# Mutating a minibinder against a DUF86 protein

The target is a DUF86 domain-containing protein from Aurantimonadaceae.

Target sequence: MSPALGEEKLIDALIALHEAYLRCEQATEMTTLERLQVEPFSQLAISKGVEQVGEMSHRVLRKFPSFAAQYSTIPLRESFQLRNRISHGYETLDWNVIWRVATRSVPEFRRQLEPILREAGEDVP

Starting binder: NKFTKSSIDFLVELYLDILKDENEDEGAVSEETFDRSFDFLFSIFKDLASDEEQKELKEKLEKALEKFLKELQ

Predicted starting complex, target first:
């Protein structure tokens, strides 16, 4: 498949962002808020999911600022700043907030991203 | 443990992080960012919180914005 200039680069970053959203959601299916509060395995899995969402969000924000401005209801900067909080240590985190982001916010972000991917010809669930 | 107080404090700090980051990137922060980031952070919390807790979060986010704007000058 031949890449189109600029458009496929954006689309590749959006596919990566969508995959990060999906993986984060899938991790929440394997645990509960109660386990997240106390169980290191759950804390690592959910934190990594949210971290990857933030990293892919940052890539889109930095490389494609016109897209970020056009689709500002997808909170890219916000997701990155949450990732920065996670990267500085778990002891400063509020797991209720993290759980809520992972189980409510991230699915909503994915829902907003899906029609954009479909218009670009991507097969999304 | 004061679940709602720590959650409010965390969200207020995150809001300031977002505003500072945009200011550093763009040299300014837009009114759209004030509202977008506010709405996102508020939406995380509101379904988990009582009316009083929602009001406290809203007030603290508004005060954080006011303080940020004063210091930005």
């Amino acid at each position: 498949m031949s890449p189109a200039l600029g458009e496929e680069k954006l689309i590749d970053a959006l596919i990566a962002l969508h995959e990060a959203y999906l993986r984060c959601e899938q991790a929440t299916e394997m645990t509960t808020l109660e386990r997240l509060q106390v169980e290191p395995f759950s804390q690592l899995a959910i934190s990594k999911g949210v971290e990857q969402v933030g990293e892919m969000s940052h890539r889109v924000l930095r490389k494609f600022p016109s897209f970020a401005a056009q689709y500002s209801t997808i909170p890219l900067r916000e997701s990155f700043q949450l990732r920065n909080r996670i990267s500085h240590g778990y002891e400063t985190l509020d797991w209720n907030v993290i759980w809520r982001v992972a189980t409510r916010s991230v699915p909503e972000f994915r829902r907003q991203l899906e029609p954009i991917l479909r218009e670009a010809g991507e097969d999304v669930p | 443990n004061k679940f709602t107080k720590s959650s409010i404090d965390f969200l207020v700090e995150l809001y300031l992080d977002i505003l500072k980051d945009e200011n550093e990137d763009e040299g300014a922060v837009s009114e759209e960012t004030f509202d977008r980031s506010f709405d996102f952070l508020f939406s995380i919390f509101k379904d988990l919180a009582s009316d009083e807790e929602q009001k406290e979060l809203k007030e603290k986010l508004e005060k954080a914005l006011e303080k940020f704007l004063k210091e930005l000058q």

All structures and effects on binding described here are computed predictions, not laboratory measurements.

## E13A/L48V

Is binding to the target preserved in the E13A/L48V mutant?

Prediction: Preserved and improved. In the binder's first helix, alanine gives up E13's salt bridge to target R85. In a binder loop, V48 rests against target R100 as leucine did. Elsewhere, binder F45 settles onto target N96 and V97, binder I44 stops packing against target V97 and R100, and binder E26 pairs with target R77. This repacking may explain the gain, but neither mutation can be credited alone. Both are carried forward.

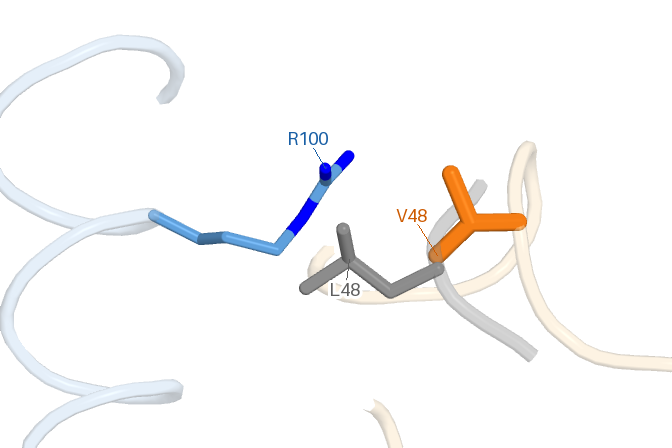
L48V beside target R100, with the old side chain gray, the new one orange and the target's residue blue. Here and below, any dashes link polar atoms that lie close in one sampled model; some don't hold up in repeat predictions, and the text doesn't count them.

## I18E

Is the I18E mutant worse at binding than the best design so far?

Prediction: Yes, far worse. I18, in the binder's first helix, lies against target R77, E78 and Q81. Glutamate loses the Q81 contact and puts a negative charge beside E78, while binder E22, D25 and E26 each lose a salt bridge. These polar target residues probably offer their carbon stems as a surface better suited to isoleucine, which stays.

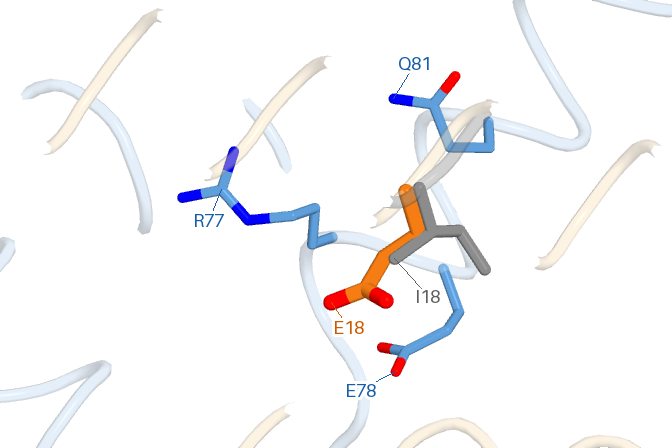
I18E with target R77, E78 and Q81.

## E22Q/S50T

Does E22Q/S50T bind better than, worse than or the same as the best design so far?

Prediction: About the same. In the binder's first helix, Q22 still leans on target R77 but cannot form E22's salt bridge, suggesting that this charge is dispensable. Binder loop position 50 has no stable target contact with either side chain. Neither mutation is kept.

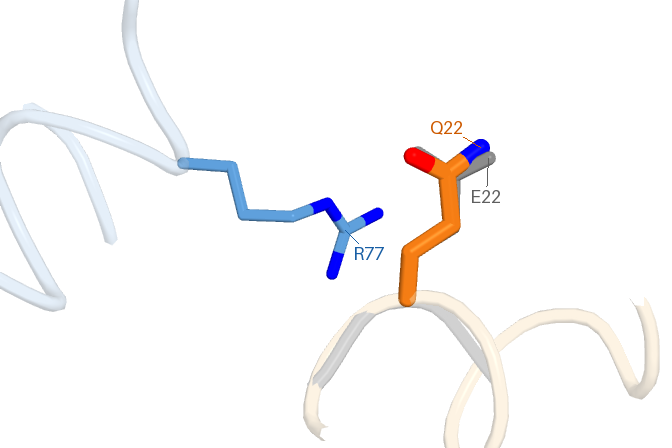
E22Q with target R77.

## D25E

How does D25E compare with the best design so far?

Prediction: It probably matches it. D25, in the binder's first helix, forms salt bridges with target R62 and R77, whereas the longer glutamate only grazes R77. Those bridges seem to add little, perhaps because water competes for the charges. D25 stays.

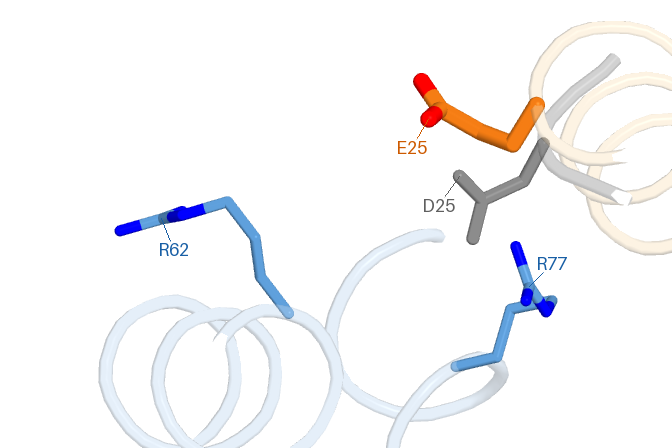
D25E with target R62 and R77.

## S6A

Does the S6A mutant preserve binding?

Prediction: Yes, essentially. Alanine removes the hydroxyl through which S6, early in the binder's first helix, hydrogen-bonds to target D94. That bond appears optional, and the mutation is not adopted.

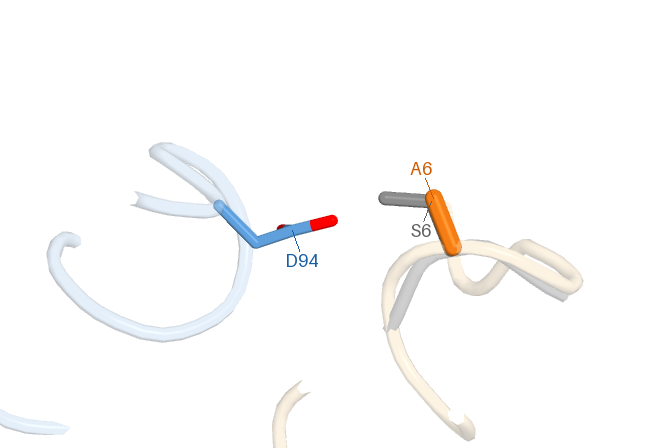
S6A with target D94.

## D17Y

Does D17Y bind less well than the best design so far?

Prediction: Yes, it is worse. From the binder's first helix, D17 touches target Q81 and forms a salt bridge with target R85. Tyrosine instead lies against target R85 and H88, and binder F40 loses contact with target S105. The ring's packing apparently fails to replace what the small acid provides, so D17 remains.

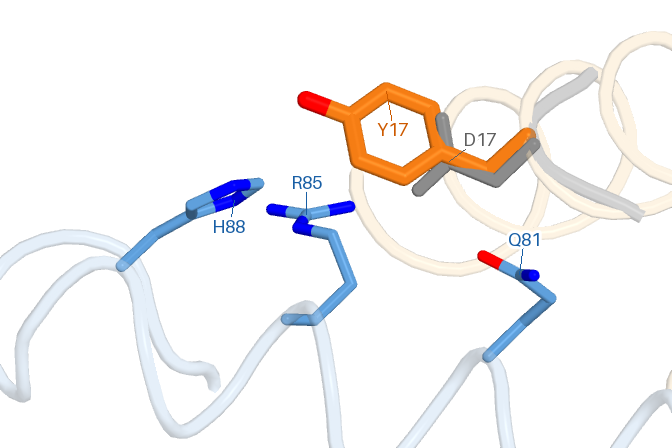
D17Y with target Q81, R85 and H88.

## E26N

Is E26N better, worse or the same for binding, compared with the best design so far?

Prediction: Much the same. Neutral asparagine, late in the binder's first helix, reduces a salt bridge with target R77 to a glancing contact, while binder I44 regains packing against target R100. R77 has other acidic partners on the binder, which may make this one redundant. E26 is retained.

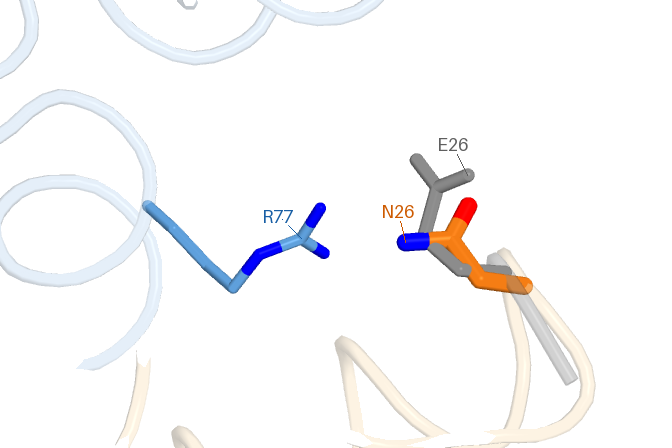
E26N with target R77.

## I44Y

How does I44Y affect binding relative to the best design so far?

Prediction: It probably underperforms, and by a wide margin. I44, in the binder's second helix, sits against target V101. Tyrosine keeps the backbone hydrogen bond to target R100, but its ring lies on target R104 and S105 instead of V101. Binder E22, R36 and S37 also lose contacts, suggesting that the bulkier side chain disturbs the wider fit. I44 stays.

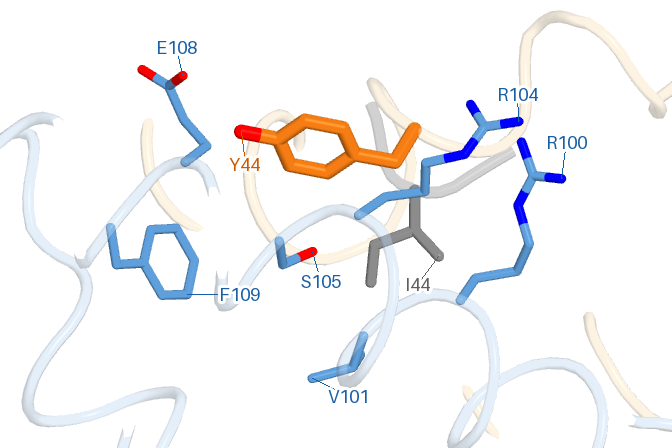
I44Y with target R100, V101, R104, S105, E108 and F109.

## I18D

Is binding preserved with I18D?

Prediction: No, it is greatly reduced. Aspartate still reaches target R77, E78 and Q81 from the binder's first helix, but brings its negative charge close to E78. Binder D21, E26 and F40 lose contacts, although binder A13 gains a backbone hydrogen bond to target R85. Both acids fare badly here, which points to charge repulsion and lost hydrophobic surface more than length. I18 is kept.

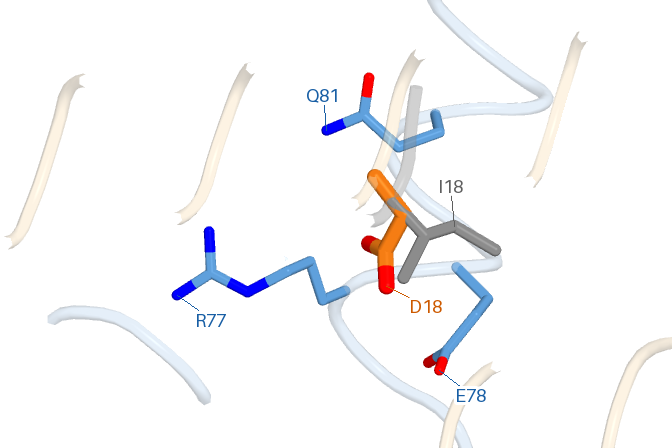
I18D with target R77, E78 and Q81.

## S37Q

Is S37Q a weaker binder than the best design so far?

Prediction: No, they are comparable. S37, in the binder's second helix, sits against target E78 and hydrogen-bonds to it, while glutamine hardly meets it. Binder E22, F40 and V48 also lose contacts, and binder A13 gains a backbone hydrogen bond to target R85. The contacts do not explain why these losses cost so little. S37 remains.

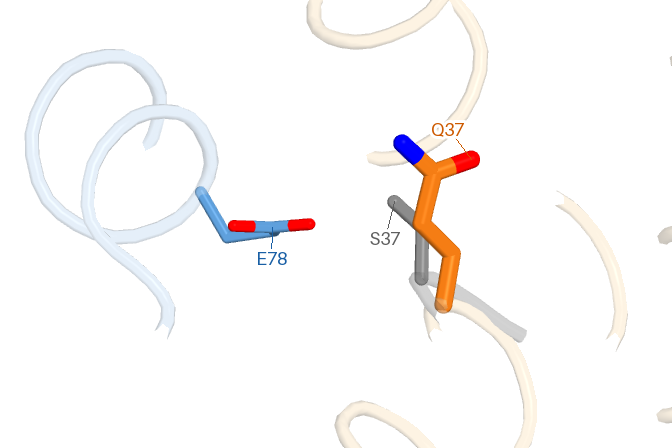
S37Q with target E78.

## T4H/I44D

Compared with the best design so far, is binding by T4H/I44D better, worse or the same?

Prediction: Worse. In the binder's opening loop, H4 rests on target N96, where threonine only brushed target D94. In the second helix, binder D44 trades packing on target V101 for salt bridges with target R100 and R104. Binder S6 and E22 lose polar bonds, while binder R36 shifts its packing and F40 reaches target V101. The new charge pairs may not repay the loss of isoleucine, though histidine could share the blame. Both mutations are dropped.

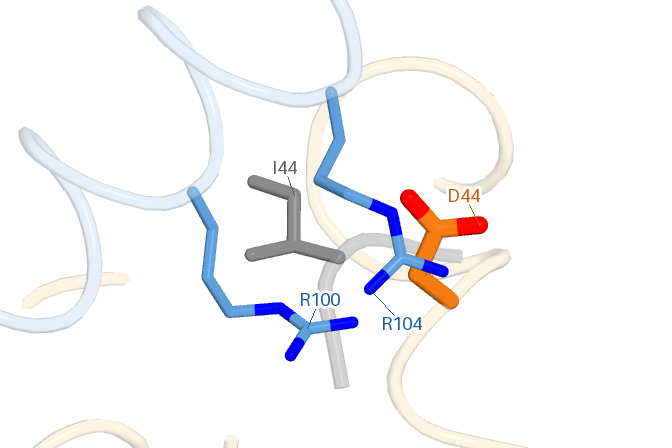
I44D with target R100 and R104, the old binder laid onto the new pose.

## S7D

How would you rate S7D against the best design so far?

Prediction: It probably outperforms it. Early in the binder's first helix, aspartate keeps the backbone hydrogen bond to target D94 but loses serine's side-chain bond to it. It gains a hydrogen bond to target N96 and packing against target N96 and V97. These gains seem to outweigh both the nearby negative charge of D94 and contacts lost by binder S6, E26 and F40. S7D is carried forward.

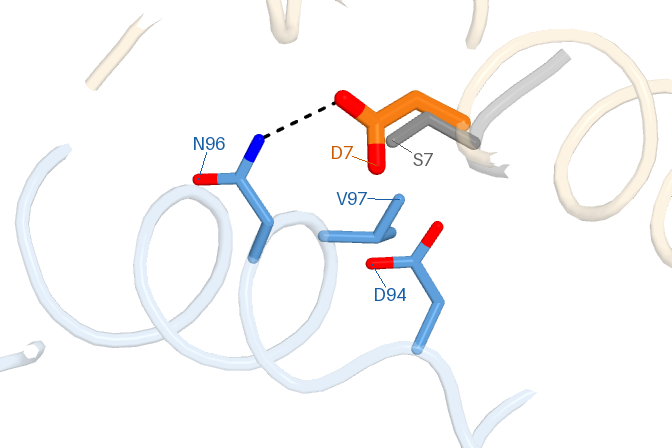
S7D with target D94, N96 and V97.

## K55Q

Does binding hold up when K55Q is added to the best design so far?

Prediction: Yes, it is essentially preserved. Position 55 lies in the binder's third helix, where neither lysine nor glutamine makes lasting contact with the target, so the charge probably matters little. K55 stays.

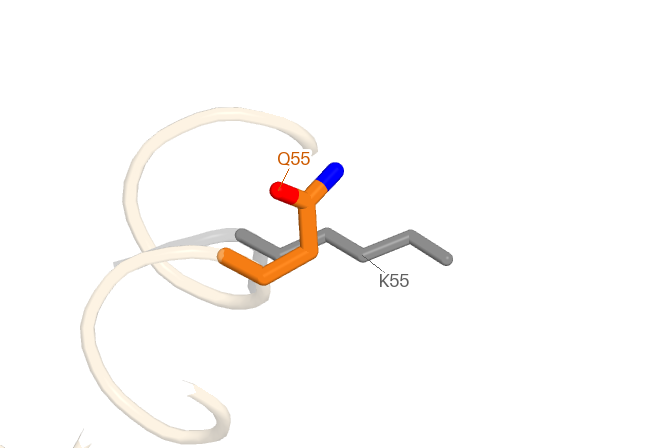
K55Q, with no target residue near enough to draw.

## E32Q/R36S

Is E32Q/R36S worse at binding than the best design so far?

Prediction: No, the two are comparable. Both positions are in the binder's second helix. Q32 turns faint contacts into hydrogen bonds with target S72 and the backbone of target A69. Binder S36 gives up arginine's packing on S72 and its salt bridge to target E78, but also removes a positive charge near target R77. Binder F10 and E22 lose contacts too. Gains and losses may cancel, and neither mutation is kept.

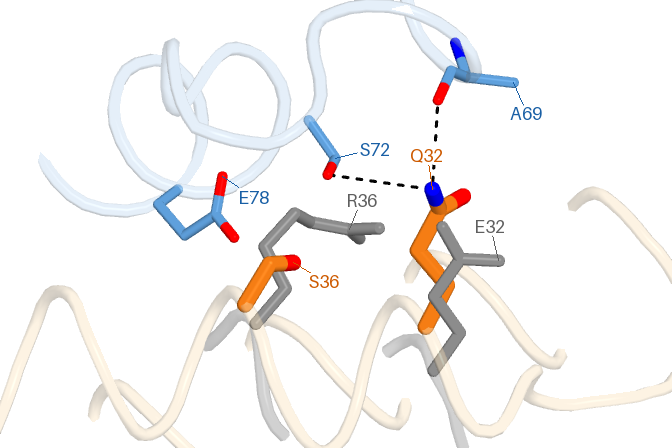
E32Q/R36S with target A69, S72 and E78.

## L14W/I18K

Would L14W/I18K bind better than, worse than or the same as the best design so far?

Prediction: Far worse. In the binder's first helix, L14 covers target Q81 and L82, beside I18's patch on target R77, E78 and Q81. The mutant cannot be placed reliably on the target, so its contacts offer no explanation. Tryptophan may be too large, or lysine too polar, but their effects cannot be separated. Both are discarded.

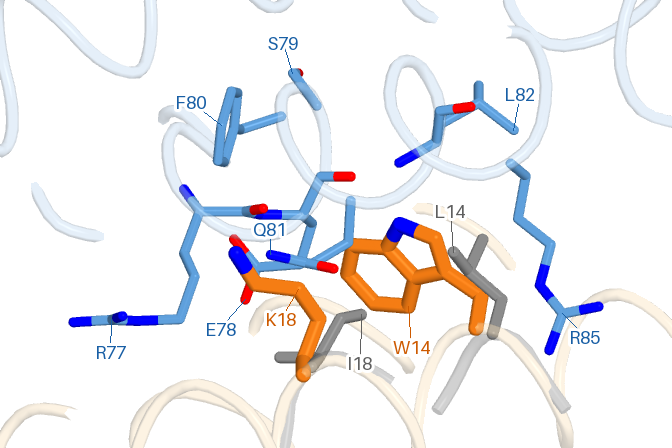
L14W/I18K laid onto the earlier design's pose, with target R77 through L82 and R85.

## S6K

How does S6K measure up to the best design so far?

Prediction: It probably matches it. With D7 beside it in the binder's first helix, S6 already only skims target D94. Lysine makes similarly faint contact with target L93 and D94 and forms no salt bridge, which may be why its charge brings no benefit. S6 stays.

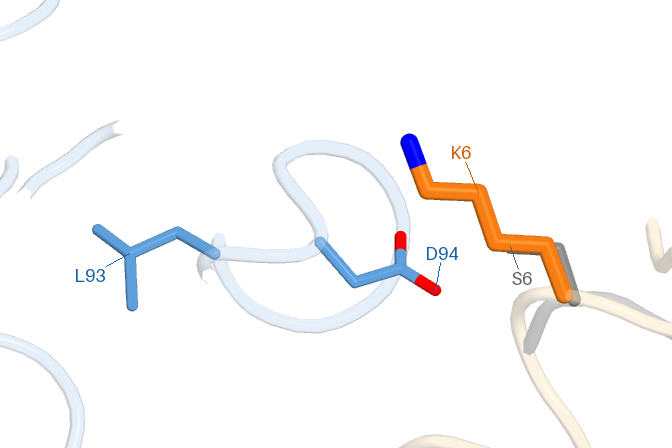
S6K with target L93 and D94.

## What this target wants from a binder

The best design overall carries S7D/E13A/L48V. It is predicted to bind better than the starting design, with a confidently modelled interface.

Final binder: NKFTKSDIDFLVALYLDILKDENEDEGAVSEETFDRSFDFLFSIFKDVASDEEQKELKEKLEKALEKFLKELQ

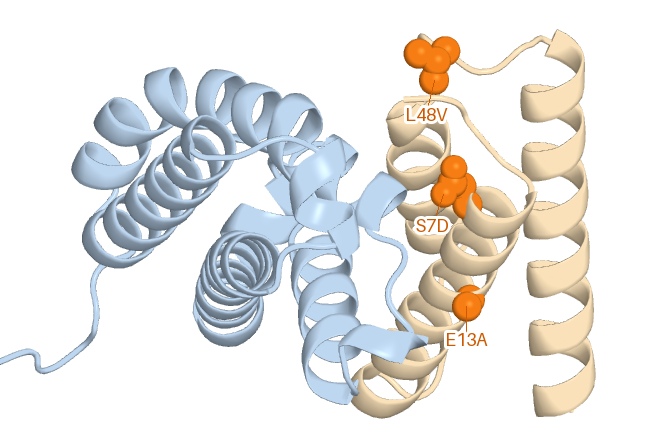
The final complex, with the target pale blue, the binder pale orange and the side chains of S7D/E13A/L48V as orange spheres.

The predictions favor a hydrophobic face spread over two binder helices. From the first, F10, L11 and L14 together cover target L82, L93 and V97, while binder I18 lies across target R77, E78 and Q81. From the second, F40 meets target P75 and F109, I44 meets target V101, and F45 meets target V97. Isoleucine is preferred over the alternatives tried at binder positions 18 and 44, while the case for the other hydrophobic residues rests mainly on their contacts.

Around this face, the predictions favor aspartate at binder position 7, reaching target N96, and at position 17, pairing with target R85. Binder A13 and V48 are favored as a pair. The salt bridges from binder E22, D25 and E26 each appear dispensable, and binder positions 6, 32, 36, 37, 50 and 55 tolerate the mutations tried.

The binder changes to avoid, on these predictions, are an acid at 18, tyrosine at 17 or 44, and the combinations T4H/I44D and L14W/I18K.